Side-chain edits in a nanobody directed at an archaeal HIT family hydrolase

The target is an archaeal protein classed as a diadenosine tetraphosphate (Ap4A) hydrolase and other HIT family hydrolase.

Target sequence: MSDSNECVFCEIIDGIRDATVLVETNECICVLDKYPVNKEHALALPKAHVQHLNEFDTLSFYPFLERAITRVRQQYQPDGLNVGINDGSVAGQTIPHLHWHIIPRYNGDTKDPTGGVRGVIPSERTY

Starting nanobody (VHH), numbered sequentially rather than by an antibody scheme: EVQLVESGGGVVQPGRSLRLSCAASGFIFSYHAMHWVRQAPGKGLEWIGNIGSRGKTKYNPSLKSLVTISRDDSTNTLYLQMNSLRAEDTAIYYCARAKPGSRVLAYWGKGTLVTVSS

The predicted pose of the binder on its target:
Amino acid sequence: MSDSNECVFCEIIDGIRDATVLVETNECICVLDKYPVNKEHALALPKAHVQHLNEFDTLSFYPFLERAITRVRQQYQPDGLNVGINDGSVAGQTIPHLHWHIIPRYNGDTKDPTGGVRGVIPSERTY
Amino acid sequence: EVQLVESGGGVVQPGRSLRLSCAASGFIFSYHAMHWVRQAPGKGLEWIGNIGSRGKTKYNPSLKSLVTISRDDSTNTLYLQMNSLRAEDTAIYYCARAKPGSRVLAYWGKGTLVTVSS
Repeated sequence: MSDSNECVFCEIIDGIRDATVLVETNECICVLDKYPVNKEHALALPKAHVQHLNEFDTLSFYPFLERAITRVRQQYQPDGLNVGINDGSVAGQTIPHLHWHIIPRYNGDTKDPTGGVRGVIPSERTY
Repeated sequence: EVQLVESGGGVVQPGRSLRLSCAASGFIFSYHAMHWVRQAPGKGLEWIGNIGSRGKTKYNPSLKSLVTISRDDSTNTLYLQMNSLRAEDTAIYYCARAKPGSRVLAYWGKGTLVTVSS
């Protein structure tokens, strides 16, 4: 743990870093990703600085995640969604603050979307 | 609702030290950066510094050697330690908080007056 003070999500929560906030409660926040995978990619996260799923009461978070997904559907009207997390650096977590990706998908945004989240291992994307 | 209440102001002699407090309520204090700002008579607002939710401090370069900001999350209290006070440090001192996702300070206390005079 070298620099726990350098969390971009904590800076957003602190009001030090600008972000477009979509949904907020006392304990949770959903913002637009500054580096989106696809148009209107959102991040939903607890305000508490925890890194992993097993450090956090995820049951209490799911109502907020549902609200965030609903807001993304209503505001941007995507044709589909990918929703997921990277738990740990081995899975690609680059900011060690637990966050859910909400990635809007649109007809034609890729040639072959088959497999969806299976594509985290590209050679295993399809059966 | 967000409430911030400053205390510890008063009349002090030059060269002395003073510690101000800010009691916070109506939000989860430990999740937020907190700021100190002052306003001398007839002057604009002067940012003193802040302390992040994870304890990192930043200071106005002109005041860096004279002030220390700290926080106690168990009592929801923000502190400003001021040393070697000068007449130009006479001001109303405010604690403040920004909204998430914005650098704009949106929540302010009523302030506490510090008067430095011999």

All structures and binding changes described here are computational predictions, and none has been measured.

The first variant carries A98H and S102H in the binder's CDR3. In the starting design, which serves as the parent, A98 grazes target D14 and G15, and S102 grazes target G15, R17 and D18. The predicted effect on binding is about neutral. H98 rests more fully against D14 and G15, while H102 stays as peripheral as the serine. Elsewhere, binder R103 gains contact with target D18, and binder R54 loses its hydrogen bond to the backbone of target S4. Both sites appear to have room for a ring but little use for it, and the parent is retained.

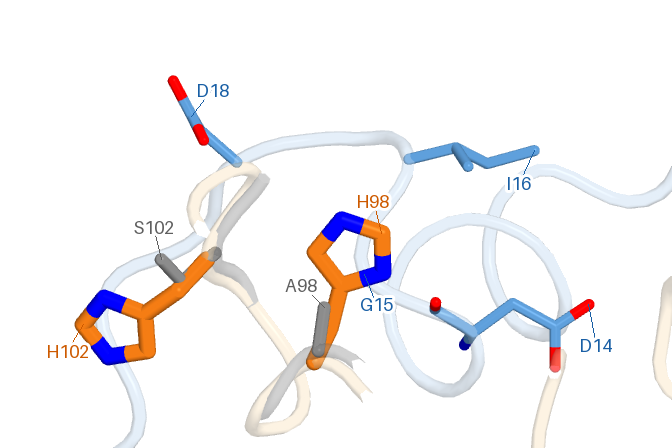
A98H and S102H beside target D14, G15, I16 and D18, with old side chains in gray, new ones in orange and target residues in blue. Throughout, dashed lines are the polar contacts of just the one model drawn; the discussion ignores those that don't recur across predictions.

The next variant pairs Y31H in CDR1 with S53Y in CDR2. Y31 lies against target K47 and A48, and S53 hydrogen-bonds to target D14 through both backbone and side chain. With these edits in the binder, predicted affinity falls sharply. No reliable binding geometry emerges, so the new contacts are unknown. A tyrosine may be too large for the serine's place beside D14, and histidine offers less surface at position 31, but the two effects cannot be separated.

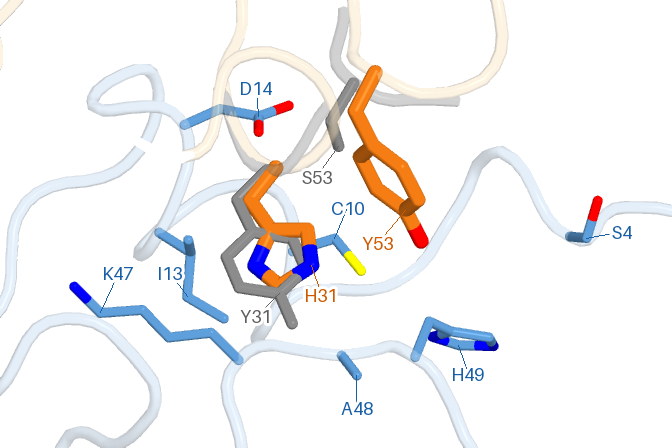
S53Y and Y31H superimposed on the parent's pose, near target C10, D14, K47 and A48.

I28L and R54F alter the same two loops. I28 contacts target N26 and E27, while R54 hydrogen-bonds to target S4 and lies along S4, C10 and H49. Relative to the parent, the variant is predicted to be a much poorer binder, and its position on the target is uncertain. Phenylalanine cannot supply the arginine's hydrogen bonds and may suit this partly polar site badly, although the altered branching at position 28 could also contribute.

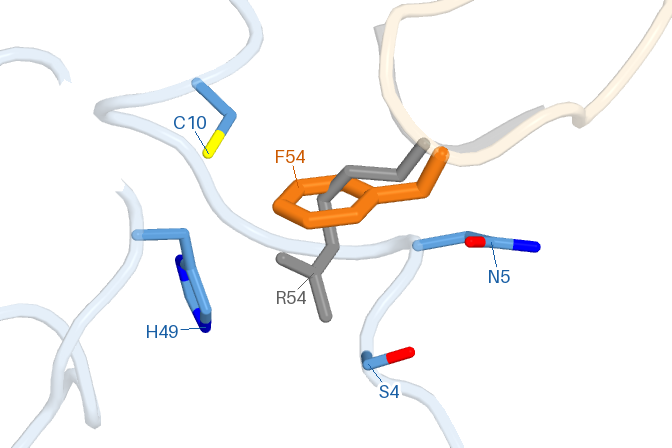
R54F overlaid on the parent's pose, with target S4, N5, C10 and H49.

K99S and R103N remove positive charges from CDR3. K99 only brushes target G15, whereas R103 leans on target I16 and hydrogen-bonds to its backbone. Modelled binding under these edits is severely impaired, with no dependable structure for the complex. Asparagine may be too short to reach I16, and the loss of charge may matter near target D14 and D18. Neither edit is tested alone.

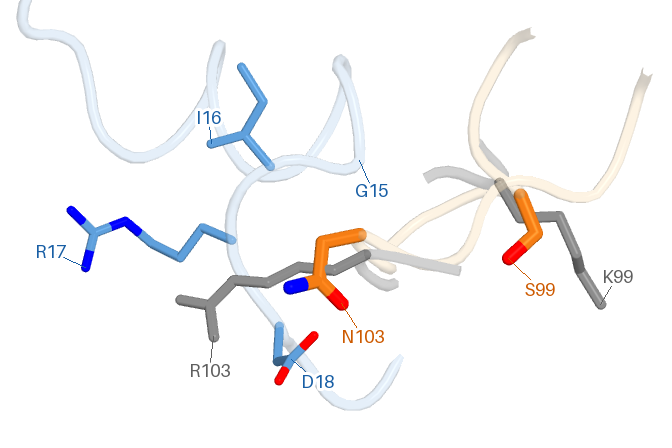
R103N and K99S placed on the parent's pose, alongside target G15, I16, R17 and D18.

G101K adds a long side chain to CDR3 at a point where the binder's backbone hydrogen-bonds directly to the backbone of target I12 and A19. Owing to this edit, the complex is expected to weaken greatly. The variant cannot be placed reliably on the target. Backbone pairing requires a close approach, and glycine probably permits it by having no side chain and by adopting conformations that other residues resist.

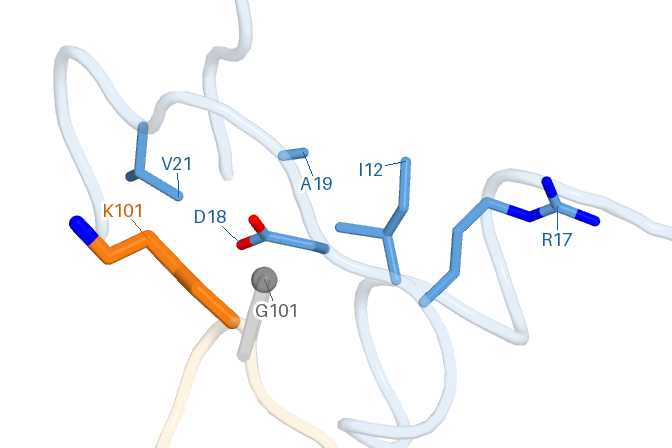
G101K among target I12, R17, D18, A19 and V21.

Another CDR3 variant combines A98Q, at the alanine that skims target D14 and G15, with R103D, at the arginine bonded to the backbone of target I16. The prediction for this pair is strongly unfavorable, and the binding geometry is unresolved. An aspartate side chain cannot donate a hydrogen bond to a backbone carbonyl and may be repelled by target D18. The glutamine's share in the loss is unknown.

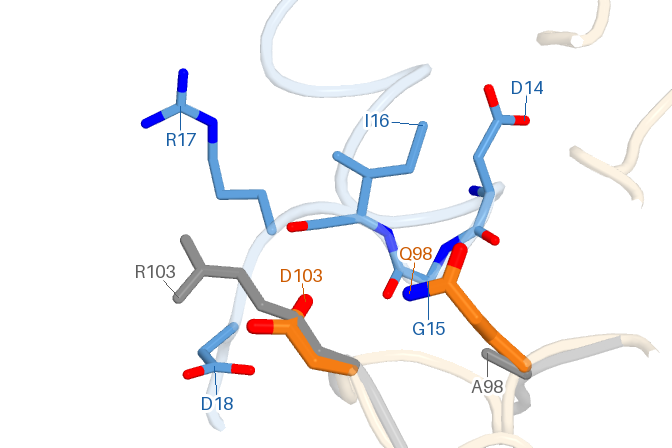
R103D and A98Q superimposed on the parent's pose, with target residues D14 through D18.

N50I and S53T both fall in CDR2. N50 has no persistent contact with the target, while S53 hydrogen-bonds to target D14. When these edits enter the binder, computed affinity drops, and no trustworthy pose remains. Threonine keeps the hydroxyl, but its extra methyl group may crowd the approach to D14. Alternatively, isoleucine at position 50 may disturb the way the nanobody supports its loops.

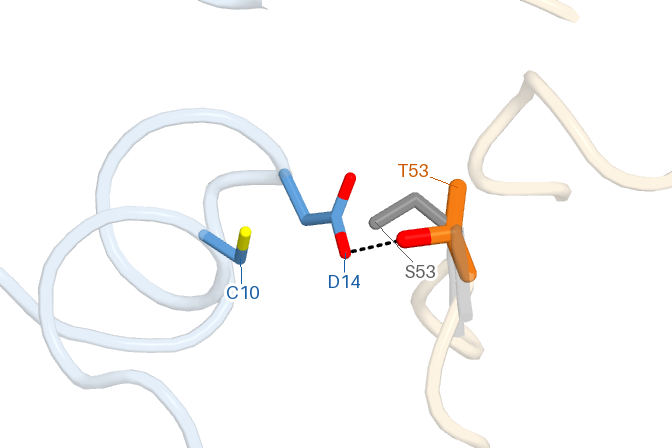
S53T next to target C10 and D14.

A98T alone replaces the alanine that lightly touches target D14 and G15. Compared with the parent, it yields a poorer predicted binder. T98 forms a hydrogen bond to the backbone of D14, and binder R54 gains one to target N5. However, binder K56 loses contact with N5, and binder R103 loses its bond to the backbone of target I16. Since the larger histidine is tolerated in the first variant, size alone is an unlikely cause. Branching close to the backbone may instead shift the loop, so that a new hydrogen bond comes at the expense of existing contacts.

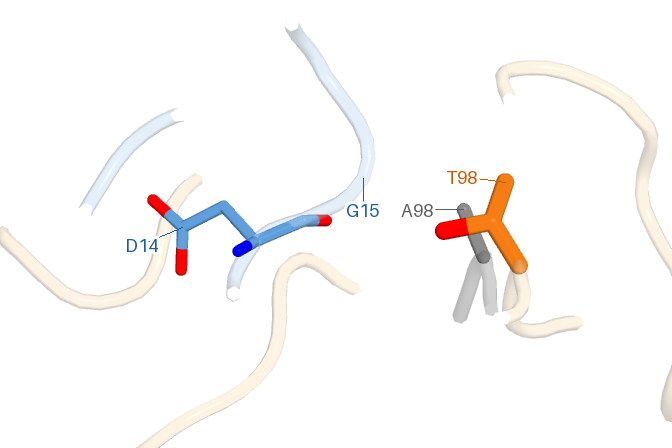
A98T beside target D14 and G15.

Y31K exchanges the CDR1 ring that rests on target K47 and A48 for a flexible, positively charged chain. The resulting binder is predicted to be far looser than the parent, and its placement is uncertain. The loss belongs to this single edit, which plausibly removes a flat packing surface while bringing a like charge close to K47.

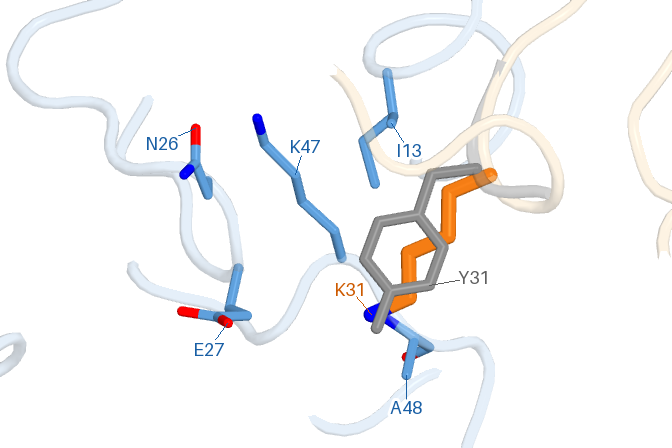
Y31K overlaid on the parent's pose, near target I13, N26, E27, K47 and A48.

R54N shortens and neutralizes the CDR2 residue that hydrogen-bonds to the side chain and backbone of target S4 and also contacts target C10 and H49. Predicted binding under this edit is greatly improved. N54 makes only glancing contact with S4, so the contacts do not explain the gain. One possibility is that ordering and partly desolvating a long, charged arginine costs more than its interactions return, whereas a compact amide stays polar at lower cost. The R54N variant becomes the parent.

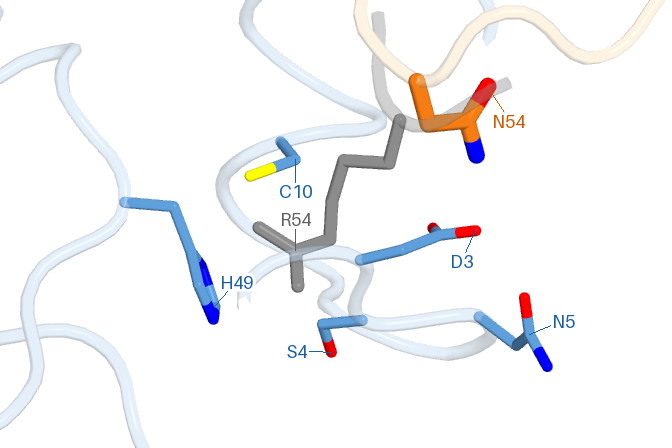
R54N with target D3, S4, N5, C10 and H49.

On this parent, Y31R and R103F replace the tyrosine lying against target K47 and A48 and the arginine bonded to the backbone of target I16. As a result of the two edits, the modelled complex weakens markedly and has no well-defined arrangement. Arginine at position 31 may meet the same difficulty as lysine beside K47, and phenylalanine cannot keep the hydrogen bond at position 103. Either could account for the loss.

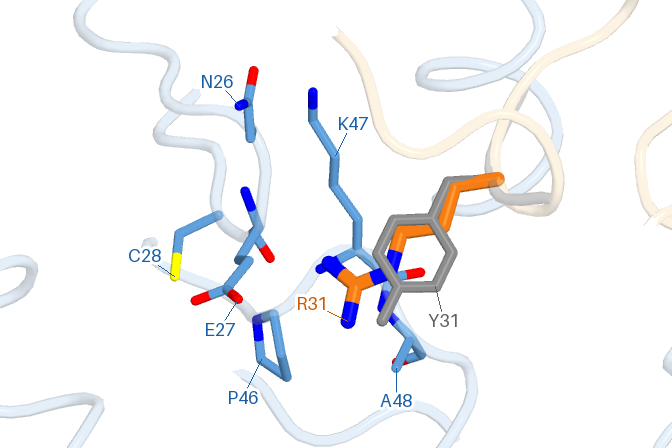
Y31R placed on the parent's pose, with target N26, E27, P46, K47 and A48.

H32E and G101H change CDR1 and CDR3 together. In the parent, H32 hydrogen-bonds to target K47, and G101 pairs with the backbone of target I12 and A19. The computed effect is highly unfavorable, and the new contacts cannot be assigned. Glutamate could in principle form a salt bridge with K47, but no benefit is evident. The result agrees with G101K in suggesting that position 101 lacks room for a large side chain, though H32E may carry its own penalty.

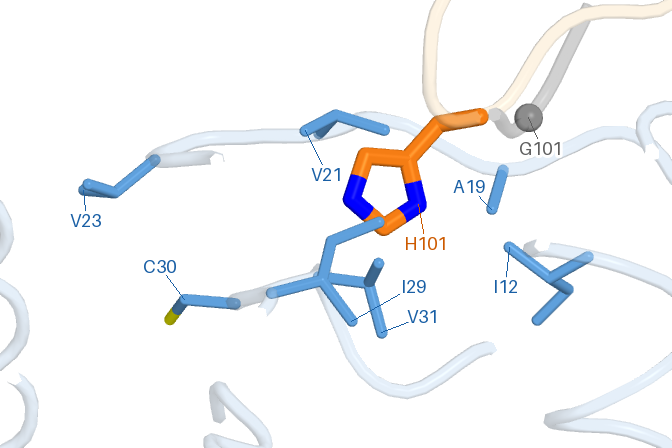
G101H superimposed on the parent's pose, among target I12, A19, V21 and I29.

Y31W and H32Q alter adjacent CDR1 residues, the first resting on target K47 and A48 and the second hydrogen-bonded to K47. With both in the binder, expected affinity falls steeply. W31 still covers K47 and A48, and Q32 bonds to the backbone of target I13. However, binder I28 loses contact with target N26 and E27, and binder K56 with target N5. The bulkier ring or the redirected hydrogen bond may tilt the binder away from these neighboring sites.

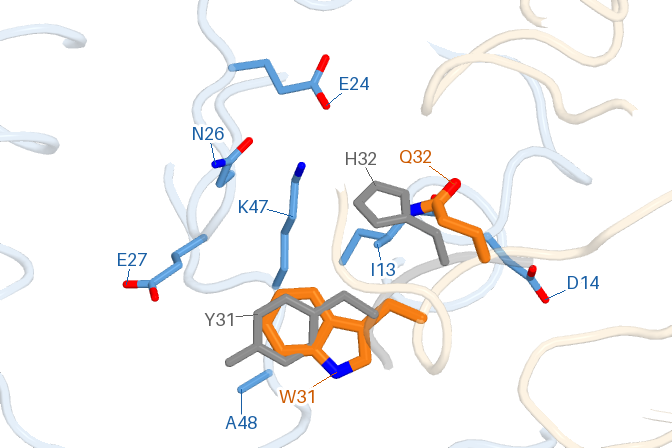
Y31W and H32Q near target I13, N26, E27, K47 and A48.

R103Q substitutes a neutral amide for the CDR3 arginine that hydrogen-bonds to the backbone of target I16. Relative to the parent, this makes a roughly equivalent binder in the prediction. Q103 lies against I16 without the hydrogen bond, suggesting that neither that bond nor the charge is essential on this parent. The earlier losses with asparagine, aspartate and phenylalanine may reflect a preference for a long, flexible polar chain, or may stem from their partner edits. The parent keeps R103.

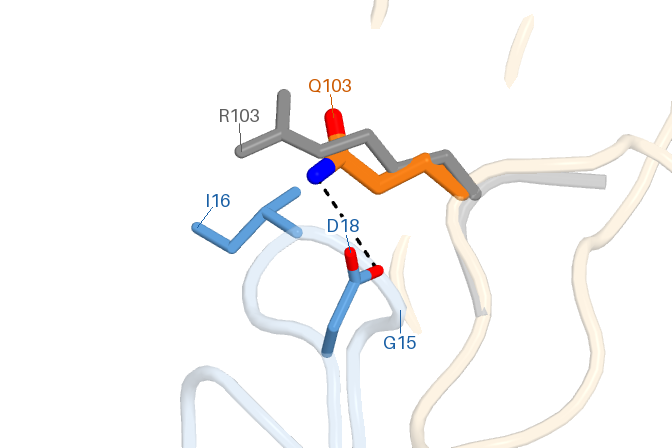
R103Q beside target G15, I16 and D18.

S53N enlarges the CDR2 serine whose backbone and hydroxyl both engage target D14. Under this edit, predicted binding is impaired. N53 keeps both kinds of hydrogen bond and adds packing against D14, so the contacts alone do not account for the decline. Together with the tyrosine and threonine variants, the result suggests a tight site that accommodates serine with the least strain.

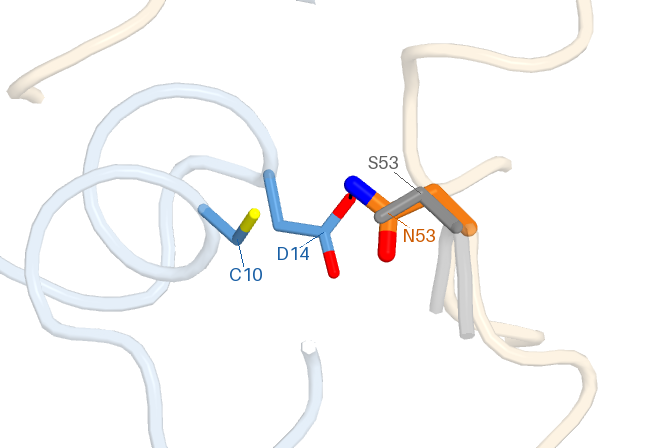
S53N alongside target C10 and D14.

Y31S removes the ring that lies on target K47 and A48, leaving a short side chain with a hydroxyl. The binder is expected to hold the target more loosely than the parent does. S31 contacts K47 but no longer reaches A48. The backbone of binder G26 gains a hydrogen bond to target N26, while binder I28 loses contact with N26 and binder K56 with target N5. The ring probably both fills space and helps to position CDR1.

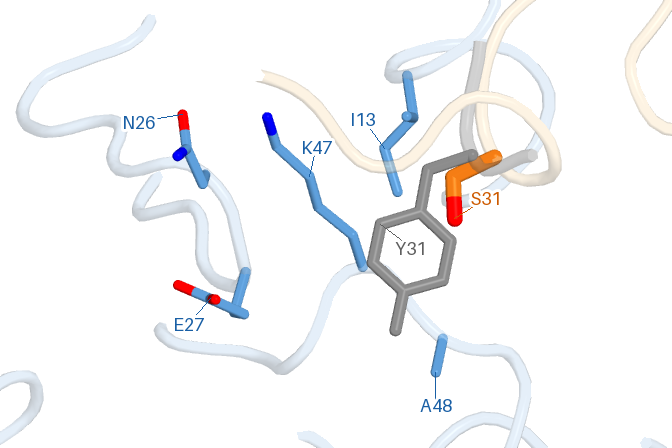
Y31S with target I13, N26, E27, K47 and A48.

I28T and P100V combine a CDR1 edit with one in CDR3. I28 rests against target N26 and E27, and P100 against target I13, E24 and I29. Owing to this pair, the predicted complex strengthens. T28 hydrogen-bonds to E27, and V100 keeps the proline's contacts while also reaching target I12. Binder Y31 now touches and hydrogen-bonds to E27, and binder H32 bonds to the backbone of I13. Threonine plausibly suits the polar loop better than isoleucine does, and valine may fit the isoleucine-rich patch more fully, but neither edit can be credited alone. Both are carried into the new parent.

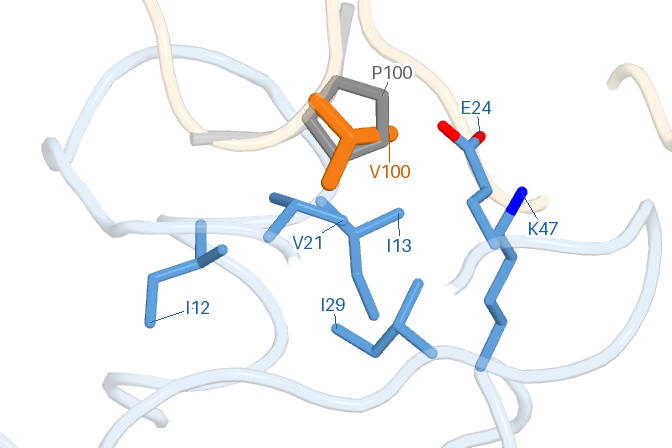
P100V among target I12, I13, V21, E24 and I29.

G26A and Y31T both lie in CDR1. G26 just skims target N26, while Y31 hydrogen-bonds to target E27 and lies against E27, K47 and A48. The predicted effect is unfavorable. A26 remains marginal, and T31 touches only K47. Binder T28 trades its hydrogen bond to E27 for one to the backbone of N26, and binder H32 loses its packing against K47. The resemblance to Y31S points to the missing ring, although a contribution from G26A cannot be excluded. Neither edit is kept.

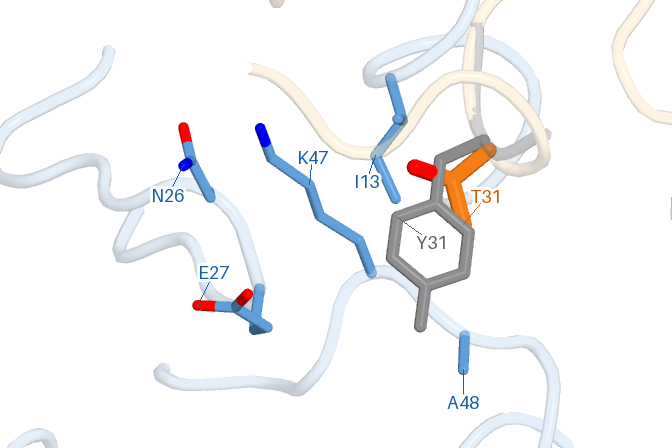
Y31T near target I13, N26, E27, K47 and A48.

The best design overall carries I28T, R54N and P100V. It is predicted to bind far better than the starting nanobody, and its interface is modelled with confidence.

Final sequence: EVQLVESGGGVVQPGRSLRLSCAASGFTFSYHAMHWVRQAPGKGLEWIGNIGSNGKTKYNPSLKSLVTISRDDSTNTLYLQMNSLRAEDTAIYYCARAKVGSRVLAYWGKGTLVTVSS

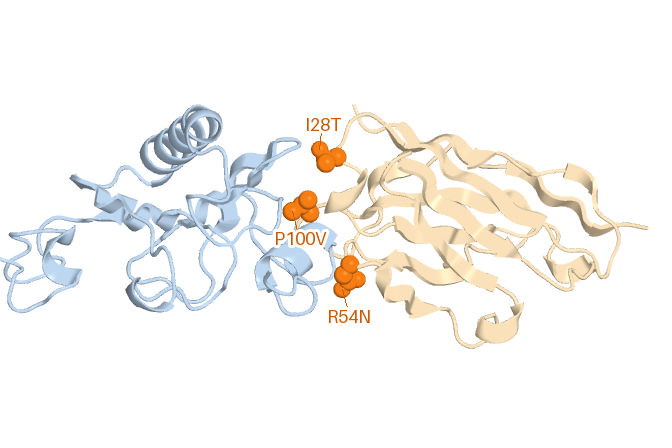
The whole final complex, with the target in pale blue, the binder in pale orange and the side chains changed by I28T, R54N and P100V as orange spheres.

The predictions favor a binder that fits closely around the target segment from I12 to A19. In CDR3, this means glycine at position 101 for backbone pairing with target I12 and A19, and a compact hydrophobic residue at 100, valine in the best design, against target I12, I13 and I29. Position 103 accepts a long polar chain, either arginine or glutamine, beside target I16. Target D14 is held by the backbone of binder A33 and by the small serine at 53. Next to that serine, asparagine is strongly preferred to arginine at 54, and in the final complex it hydrogen-bonds to target N5, which binder K56 also touches. In CDR1, the favored arrangement has tyrosine at 31 spanning target E27, K47 and A48, threonine at 28 bonding to E27, and histidine at 32 between target I13 and K47.

The predictions disfavor large side chains at binder position 101, enlargement of S53, threonine at 98, and small or positively charged replacements for Y31. Evidence from paired edits also cautions, less firmly, against histidine or tryptophan at 31, phenylalanine at 54, and short, acidic or aromatic residues at 103. An added contact is no guarantee of better predicted binding, especially when existing contacts are lost along with it.